Designing a nanobody against ribosome-binding factor A

How can a binder cover an exposed greasy patch while accommodating the charges around it? This site on ribosome-binding factor A, from Alphaproteobacteria, presents phenylalanine, methionine and leucine on β-strands, with helices alongside and both lysines and acidic residues nearby. All structures and binding effects here are computed rather than measured, and they may be mistaken.

Target sequence: MKNTFINLSQRQLRVGEMVRQIISSCFQKDILNEPLFLNNPITVSKVKMSRDLKIANIFIMPLGGKKINEIIDVLNSNKFVFQKELAINIKTKFTPKIMFFLDDTFIEADKINTLLSKERVKKDL

Starting nanobody: QLQLVESGGGLVQAGGSMRLSCAASRNILGYYMGWHRQAPGKQRELVAKINYAGTDYADSVKGRFTISRDNTKNTVYLQMNSLKVEDTAVYYCAAWSPYSDETYWGQGTQVTVSS

Backbone model:
């Protein structure tokens, strides 16, 4: 009876992690053969599934926080390549459609650290 | 956290054109973006939305309105052509975060179409 109480969010989390692992492998293999990613390595930080599990919202973090618009555009313009890899490897009833988004957590954290450094200098004066 | 500020509204004659802008306080690459409107005495309705799957429009504005985005300026636009008196409303920019499941709204900009 334990499985009858698993809510939708737990299922979303499990499928999301499956997608994250598959897409992360695609970046490790450099399936696009894209020079932009050699100079700006990409981490898949999170995948948020829609409630019906038909859409995977994939959040990426480019190392260094540079070329973010170009990277997101290249990824979304080439979704079909990642969609094929997902279809081959995912073990769900339906293969989710994917969309790539920026996770700017690192960029925002760096801004906060810079502000805190300035405040400590002022306070010590 | 995410702040949206609309601009570009005003008075325009029927048949005219107008472009609305929505400036975001931070990068918009993490959001689904859209425009809604609310006419007096009516419920707010979706006008247009944009994501990487494409654009989508309410039937009442198809062929007349175009949504676009400039990610380098963190700005979303609504080009409104062949305006009708029925298009008179407060227009709101909206951003939905699939990360947090939150929706952010701008303050709105008035569009008045005179005959």
């Amino acid at each position: 009876m334990k499985n009858t109480f698993i809510n939708l969010s737990q299922r979303q989390l499990r499928v999301g992690e499956m997608v994250r692992q598959i897409i992360s492998s695609c970046f490790q293999k450099d399936i696009l053969n894209e020079p932009l990613f050699l100079n700006n390595p990409i981490t898949v930080s999170k995948v948020k599934m829609s409630r019906d599990l038909k859409i995977a919202n994939i959040f990426i973090m480019p190392l260094g926080g540079k070329k973010i618009n170009e990277i997101i555009d290249v990824l979304n313009s080439n979704k079909f390549v990642f969609q094929k890899e997902l279809a081959i490897n995912i073990k769900t009833k339906f293969t989710p459609k994917i969309m790539f988004f920026l996770d700017d957590t690192f960029i925002e954290a760096d801004k906060i650290n810079t502000l805190l450094s300035k405040e400590r200098v002022k306070k010590d004066l | 956290q995410l702040q949206l500020v609309e601009s570009g509204g005003g008075l325009v004659q029927a048949g005219g054109s107008m472009r609305l802008s929505c400036a975001a306080s931070r990068n918009i690459l993490g959001y689904y973006m859209g425009w809604h409107r609310q006419a007096p005495g009516k419920q707010r309705e979706l006008v247009a939305k944009i994501n990487y799957a494409g654009t989508d429009y309410a039937d009442s504005v198809k062929g007349r309105f175009t949504i676009s985005r400039d990610n380098t300026k963190n700005t979303v636009y609504l080009q409104m052509n062949s305006l009708k008196v029925e298009d008179t409303a407060v227009y709101y920019c909206a951003a939905w975060s699939p990360y947090s499941d939150e929706t952010y709204w701008g303050q709105g900009t008035q569009v008045t179409v005179s005959s």

Numbering is sequential along each chain and follows no antibody scheme. Changes are always in the nanobody, whose binding loops are CDR1, CDR2 and CDR3. Each candidate is compared with the baseline, the best design so far.

Candidate 1. What happens with Gly30 to Tyr, Tyr32 to Ser and Ala53 to Val? Gly30 and Ala53 only graze the target, while Tyr32, in CDR1, hydrogen-bonds to target Asn57 and rests against Met99 and Phe101.

Prediction: The combination is expected to hurt. No reliable bound arrangement emerges, and the effect of added bulk cannot be separated from that of the lost ring.

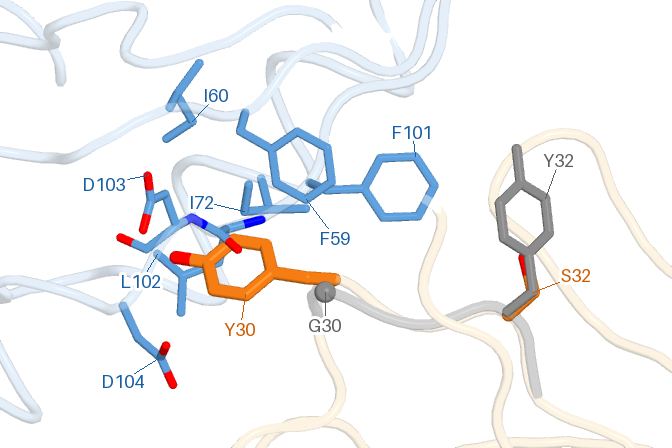
Gly30 to Tyr and Tyr32 to Ser are overlaid on the baseline pose, with old side chains gray, new ones orange and target residues, including Phe59, Phe101 and Leu102, blue. Dashes in these pictures mark polar contacts in a single prediction; the description keeps to bonds found in a majority of the models.

Candidate 2. How about Arg26 to Asn, Gly30 to Ile and Tyr32 to Leu, all in CDR1? Arg26 forms a salt bridge with target Asp104, while Gly30 and Tyr32 lie by target Phe101.

Prediction: Predicted binding is reduced. The nanobody's placement is uncertain, and lost charge, crowding or a missing hydrogen bond could each contribute.

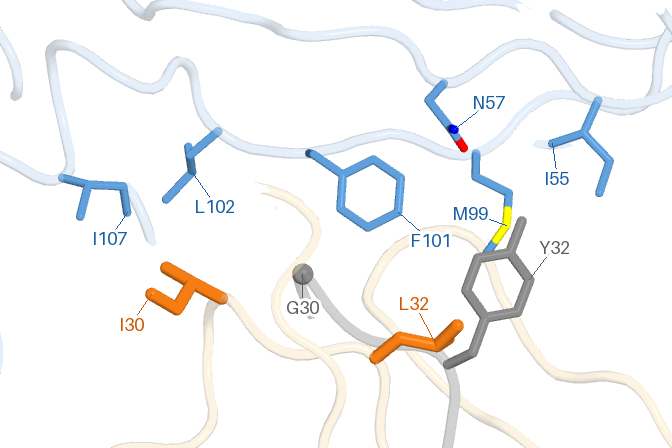
Tyr32 to Leu and Gly30 to Ile appear with target Asn57, Met99 and Phe101.

Candidate 3. What does Tyr31 to Phe do? This CDR1 tyrosine only brushes target Phe101.

Prediction: Predicted binding is improved, and Phe31 joins the baseline. The ring, now without its hydroxyl, still makes little contact. Elsewhere, binder Tyr52 gains a backbone hydrogen bond to target Lys79, and binder Asn27 loses its packing against target Leu102, so the benefit may be indirect.

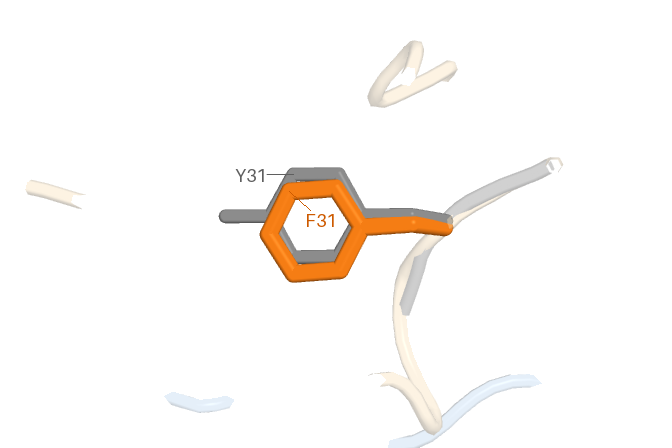
Tyr31 to Phe is shown, with no target residue near enough to draw.

Candidate 4. What follows from Gly30 to Leu? The glycine lightly contacts target Phe59, Phe101 and Leu102.

Prediction: This comes out far behind in the prediction, with no dependable pose. Although the neighbours are hydrophobic, there may be no room for a large side chain, or the loop may need a backbone shape that glycine adopts more easily.

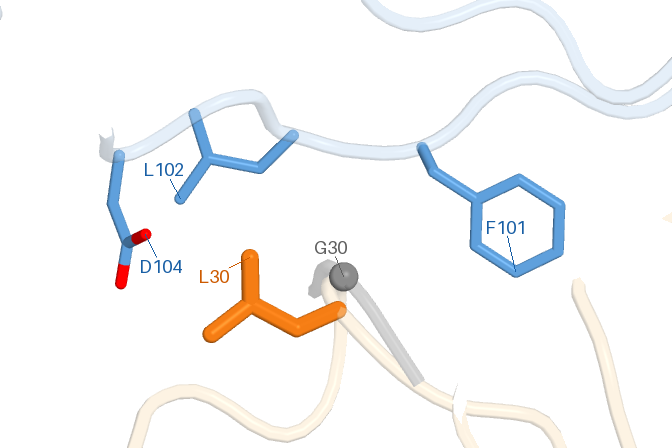
Gly30 to Leu appears beside target Phe101, Leu102 and Asp104.

Candidate 5. How does Tyr32 to Thr fare? The tyrosine hydrogen-bonds to target Asn57 and packs against it, Met99 and Phe101.

Prediction: It is expected to hurt greatly, and the complex is poorly defined. Threonine keeps a hydroxyl but probably lacks the ring's reach and flat surface.

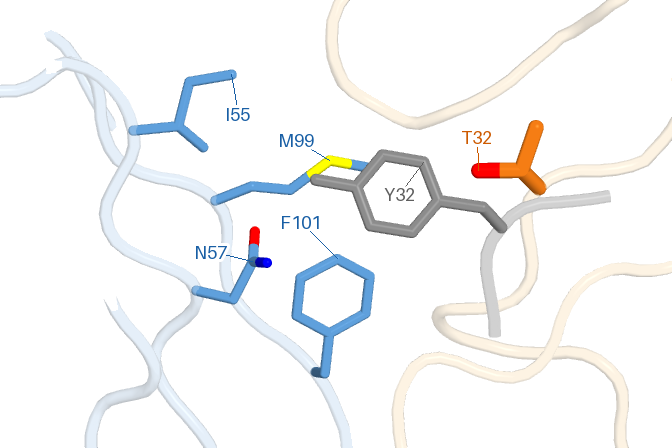
Tyr32 to Thr appears with target Ile55, Asn57, Met99 and Phe101.

Candidate 6. What about Asn27 to Asp, Gly30 to Glu and Tyr52 to Arg? The first two positions skim target Leu102. Tyr52, in CDR2, lies against target Ile72, Asn76 and Phe101.

Prediction: Predicted binding is sharply reduced. There is no trustworthy pose to inspect, but three new charges near hydrophobic surface could be costly to remove from water.

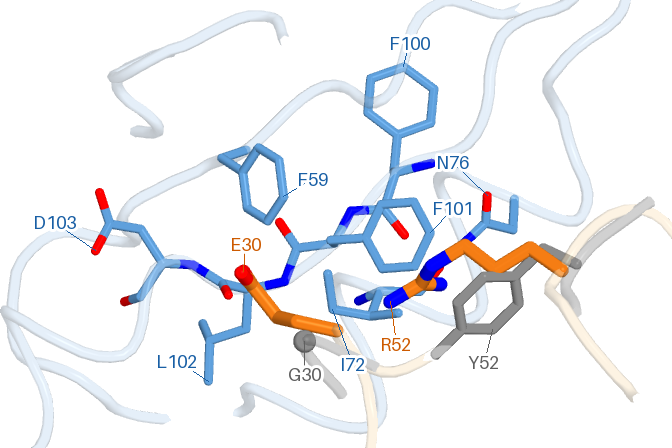
Tyr52 to Arg and Gly30 to Glu are overlaid on the baseline pose near target Ile72, Asn76 and Phe101.

Candidate 7. What comes of Arg26 to His, Asn51 to Ser and Tyr52 to Asp? Arg26 pairs with target Asp104 and Glu108, Asn51 touches target Met99, and Tyr52 spans target helix and strand.

Prediction: The set falls far behind in the prediction, without a clear docking position. All three changes alter contact residues, so none can be singled out.

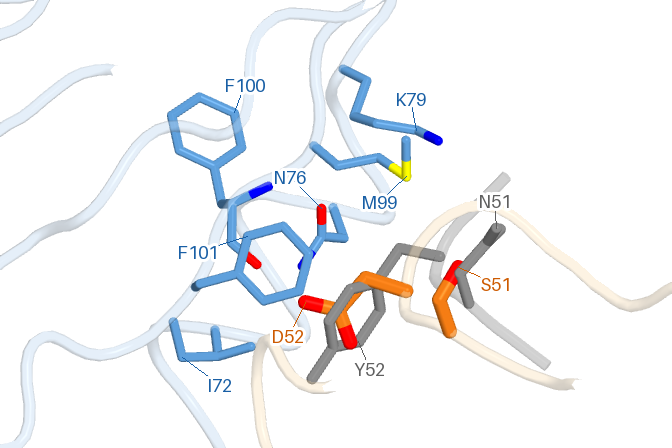
Tyr52 to Asp and Asn51 to Ser are overlaid on the baseline pose near target Asn76, Lys79 and Met99.

Candidate 8. And Tyr52 to Asp alone? The ring contacts target Ile72, Asn76 and Phe101.

Prediction: Predicted binding is greatly reduced, and the placement is again unresolved. A short carboxylate probably cannot replace broad aromatic packing, even with target Lys79 nearby.

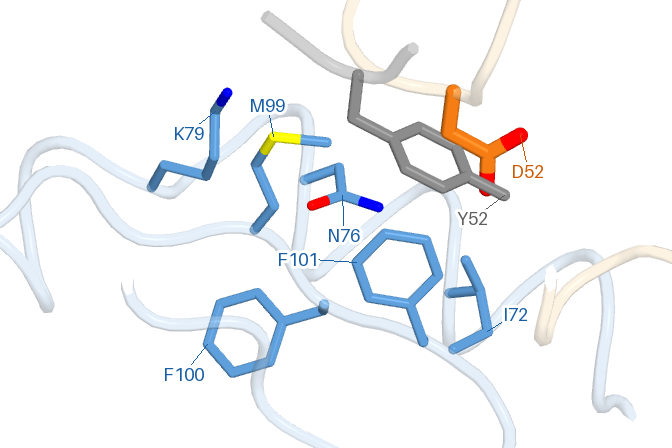
Tyr52 to Asp appears among target Ile72, Asn76, Lys79 and Phe101.

Candidate 9. What is the effect of Pro98 to Gly? This CDR3 proline sits against target Asn57, Phe59 and Phe101.

Prediction: It is expected to hurt badly, and no convincing complex results. Glycine removes the ring and frees the backbone, which may cost both packing and loop shape.

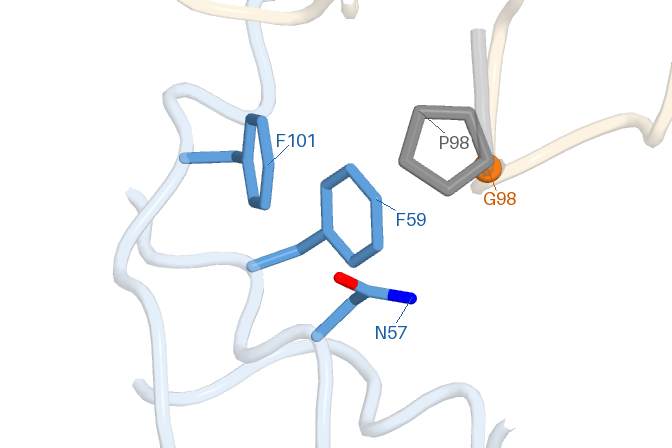
Pro98 to Gly appears with target Asn57, Phe59 and Phe101.

Candidate 10. How does Arg26 to Asn perform alone? The arginine forms salt bridges with target Asp104 and Glu108.

Prediction: It comes out far behind in the prediction, with uncertain geometry. Short, neutral asparagine cannot form those bridges, suggesting that charge pairing matters at this acidic edge.

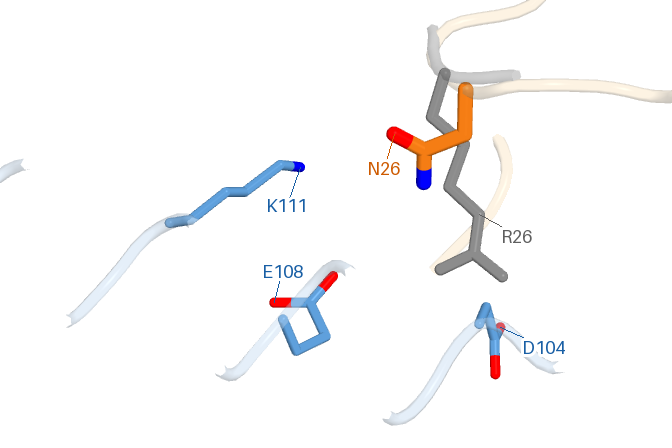
Arg26 to Asn is overlaid on the baseline pose near target Asp104, Glu108 and Lys111.

Candidate 11. What about Phe31 to Tyr, Thr55 to Pro and Tyr99 to Leu? Phe31 grazes target Phe101, and Thr55, in CDR2, has no steady target contact. Tyr99, in CDR3, packs against target Lys46 and Phe59 and makes a backbone hydrogen bond to Lys48.

Prediction: Predicted binding is greatly improved, and all three changes enter the baseline. Leu99 keeps the packing without the hydrogen bond, Tyr31 remains peripheral, and Pro55 makes no lasting contact. Binder Tyr52 gains contact with target Phe100, while binder Tyr32 loses target Met99. Leucine may fit more easily, or proline may stiffen CDR2, but their contributions are not isolated.

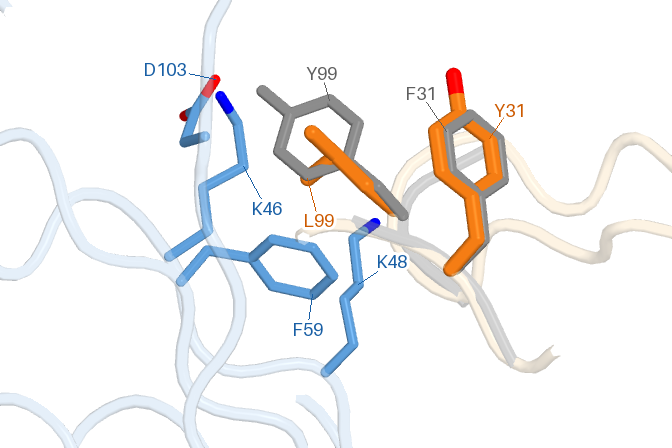
Tyr99 to Leu and Phe31 to Tyr appear with target Lys46, Lys48 and Phe59.

Candidate 12. What does Tyr52 to Gln do? The tyrosine now touches target Ile72, Asn76, Met99, Phe100 and Phe101, with its backbone bonded to Lys79.

Prediction: It is expected to hurt considerably. Glutamine still packs against target Asn76 and Phe101 and hydrogen-bonds to the backbone of Phe100, but the other contacts go. The new bond apparently cannot repay the loss of the ring.

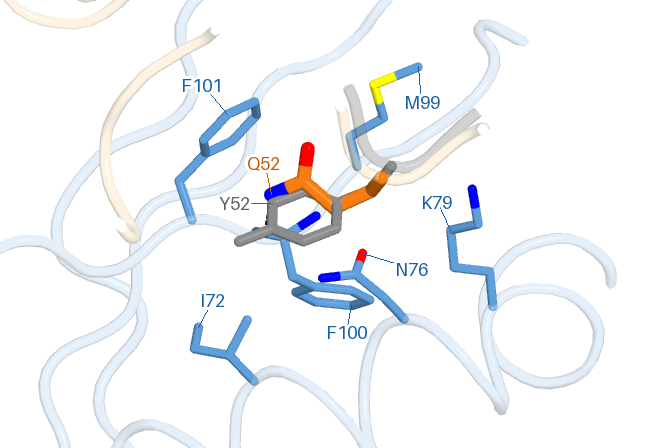
Tyr52 to Gln appears with target Asn76, Phe100 and Phe101.

Candidate 13. How do Tyr32 to Ile, Leu99 to Tyr and Ser100 to Arg fare? Tyr32 contacts target Asn57 and Phe101, Leu99 contacts target Lys46 and Phe59, and Ser100 has no regular partner.

Prediction: Predicted binding is much reduced. Ile32 retains only target Phe101, Tyr99 adds target Thr105, and Arg100 scarcely reaches target Lys48. The nanobody shifts, and its Tyr52 loses contacts with target Lys79 and Phe100, so the cost may extend beyond the changed positions.

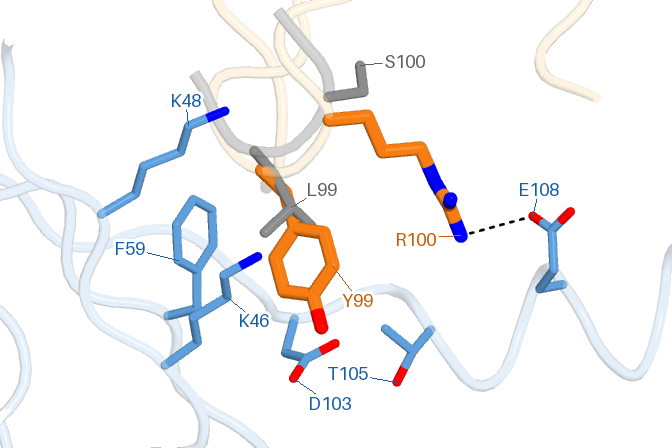
Leu99 to Tyr and Ser100 to Arg appear with target Lys46, Lys48, Phe59 and Thr105.

Candidate 14. What happens with Leu29 to Ala, Tyr32 to Thr and Leu99 to Tyr? Leu29, in CDR1, nestles among target Ile68, Asn69, Ile72 and Leu102, sharing a backbone hydrogen bond with Leu102. Tyr32 and Leu99 lie on the target's strands.

Prediction: This lands far behind in the prediction, with no settled binding mode. Alanine may leave a hydrophobic gap, though the other changes could also be responsible.

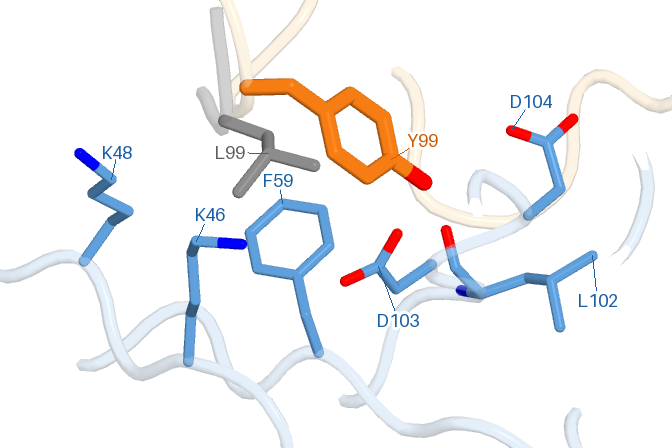
Leu99 to Tyr is overlaid on the baseline pose near target Lys46, Lys48 and Phe59.

Candidate 15. What of Tyr31 to Phe, Tyr32 to Thr and Leu99 to Arg? Tyr31 brushes target Phe101, Tyr32 bonds to target Asn57, and Leu99 rests on target Lys46 and Phe59.

Prediction: These are expected to hurt substantially. In a shifted pose, Phe31 and Thr32 only skim target Phe101. Arg99 keeps the packing and gains a salt bridge to target Asp103 and a backbone bond to Lys48, but sits near positive Lys46. Repulsion and the loss of Tyr32 may outweigh the gains.

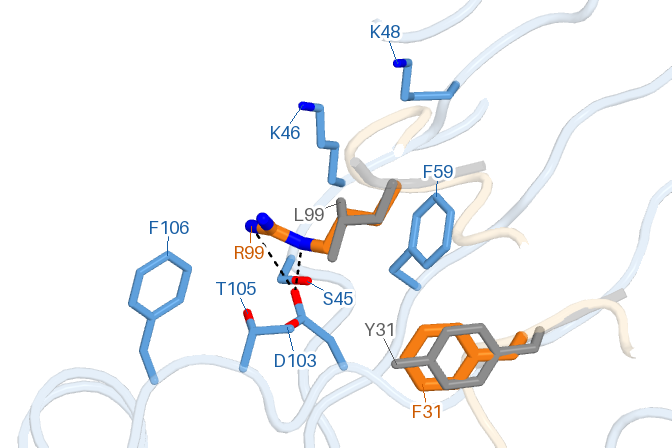
Leu99 to Arg and Tyr31 to Phe appear with target Lys46, Phe59 and Asp103.

Candidate 16. What does Leu99 to Glu bring, where leucine touches target Lys46 and Phe59?

Prediction: Predicted binding is strongly reduced. Glutamate keeps both contacts, adding a salt bridge to target Lys46 and a backbone bond to Lys48. Binder Tyr52 trades target Ile72 for Ile55 and Lys97, and binder Asn27 and Asn51 lose packing. Burying a charge beside phenylalanine, or disturbing the other loops, may cost more than the bridge returns.

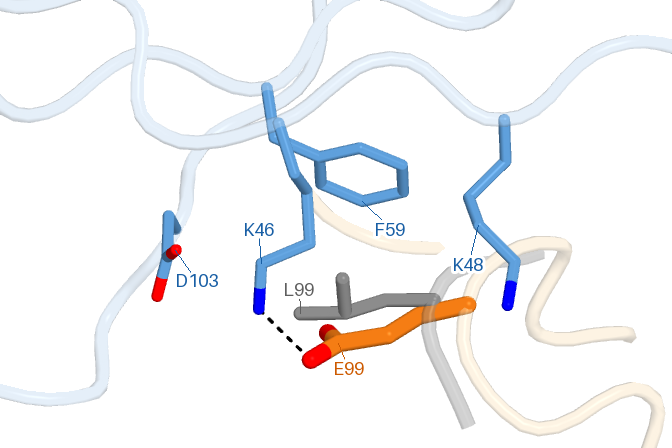
Leu99 to Glu appears with target Lys46, Lys48, Phe59 and Asp103.

Candidate 17. How about Leu29 to Ile, Asn51 to Ile and Tyr52 to Leu? Leu29 and Tyr52 both contact target Ile72 and nearby strand residues, while Asn51 meets target Met99.

Prediction: The trio comes out far behind in the prediction and cannot be placed reliably. Hydrophobicity alone seems insufficient, and side-chain shape may matter too.

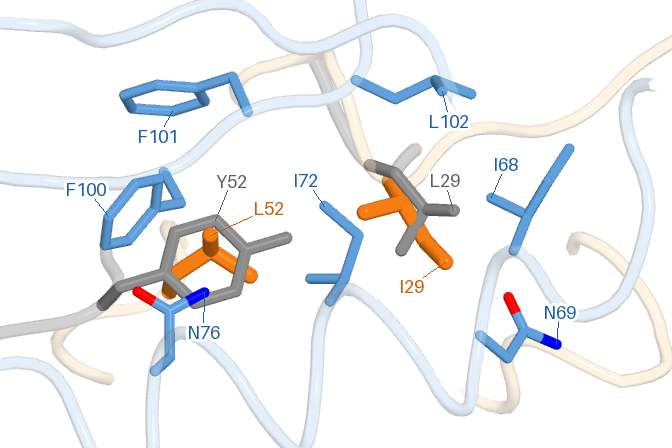
Tyr52 to Leu and Leu29 to Ile appear with target Ile68, Ile72, Phe101 and Leu102.

Candidate 18. What does Tyr32 to Ile do alone? The tyrosine hydrogen-bonds to target Asn57 and packs against it and Phe101.

Prediction: It is expected to hurt. Isoleucine keeps target Phe101 but loses Asn57. Binder Pro98 picks up target Phe101, and binder Leu99 gains a backbone bond to target Lys48, apparently without making up the difference.

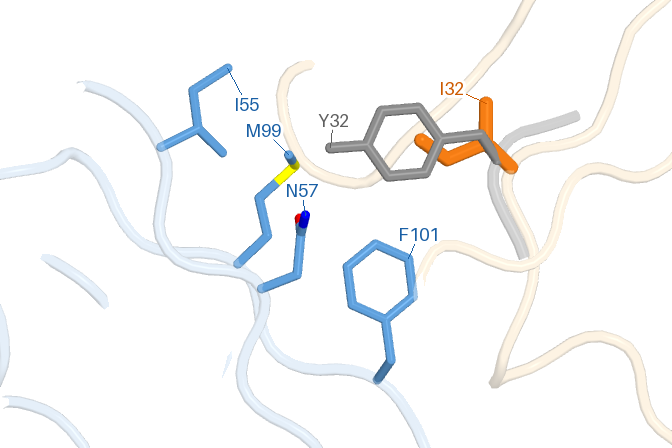
Tyr32 to Ile appears beside target Asn57, Met99 and Phe101.

Candidate 19. How does Tyr32 to Thr fare on this baseline, where the ring meets target Asn57 and Phe101?

Prediction: Predicted binding is reduced, though less steeply than in candidate 5. Threonine loses target Asn57 and hardly reaches Phe101, while binder Pro98 and Leu99 gain the same contacts as in candidate 18. Both replacements are probably too short to do tyrosine's job.

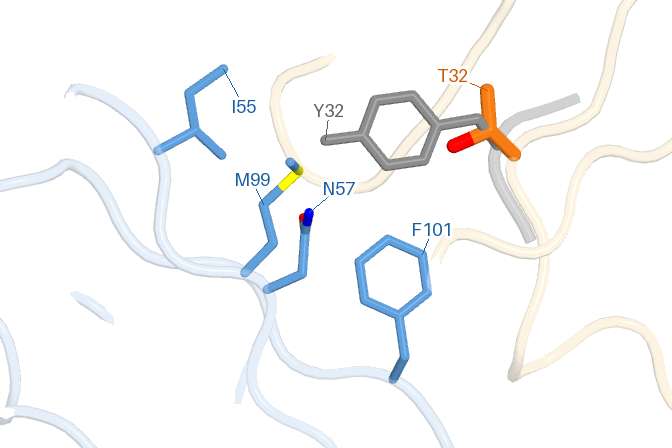
Tyr32 to Thr appears beside target Asn57, Met99 and Phe101.

Candidate 11 is the best overall, far ahead of the start in the prediction. With position 31 back to tyrosine, its net changes are Thr55 to Pro and Tyr99 to Leu.

Final nanobody: QLQLVESGGGLVQAGGSMRLSCAASRNILGYYMGWHRQAPGKQRELVAKINYAGPDYADSVKGRFTISRDNTKNTVYLQMNSLKVEDTAVYYCAAWSPLSDETYWGQGTQVTVSS

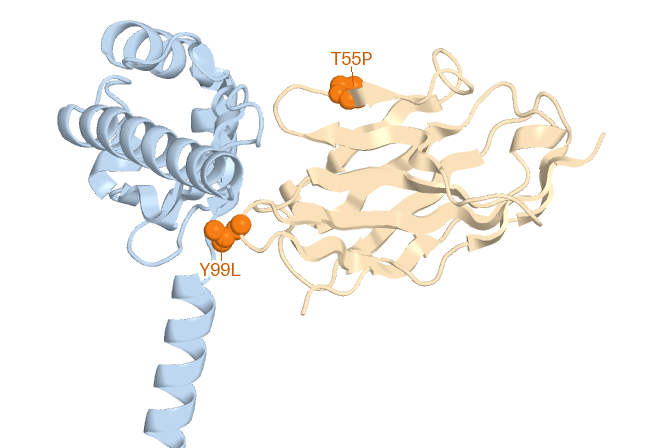
The final complex shows the target in pale blue, the nanobody in pale orange and side chains that differ from the start as orange spheres.

The predictions favor tyrosine at binder position 52, spanning target helix and strand, and at 32, reaching target Asn57 while covering Phe101. They also favor arginine at 26 facing target Asp104 and Glu108, glycine at 30, and proline at 98 against target Asn57 and Phe59. Binder Leu29 supplies hydrophobic packing and a backbone hydrogen bond, although it is never changed alone. Leucine at 99, against target Lys46 and Phe59, is favored together with proline at 55. The predictions argue against bulk at 30, against losing the rings at 32 and 52, and against charge at 99, even where it creates a salt bridge.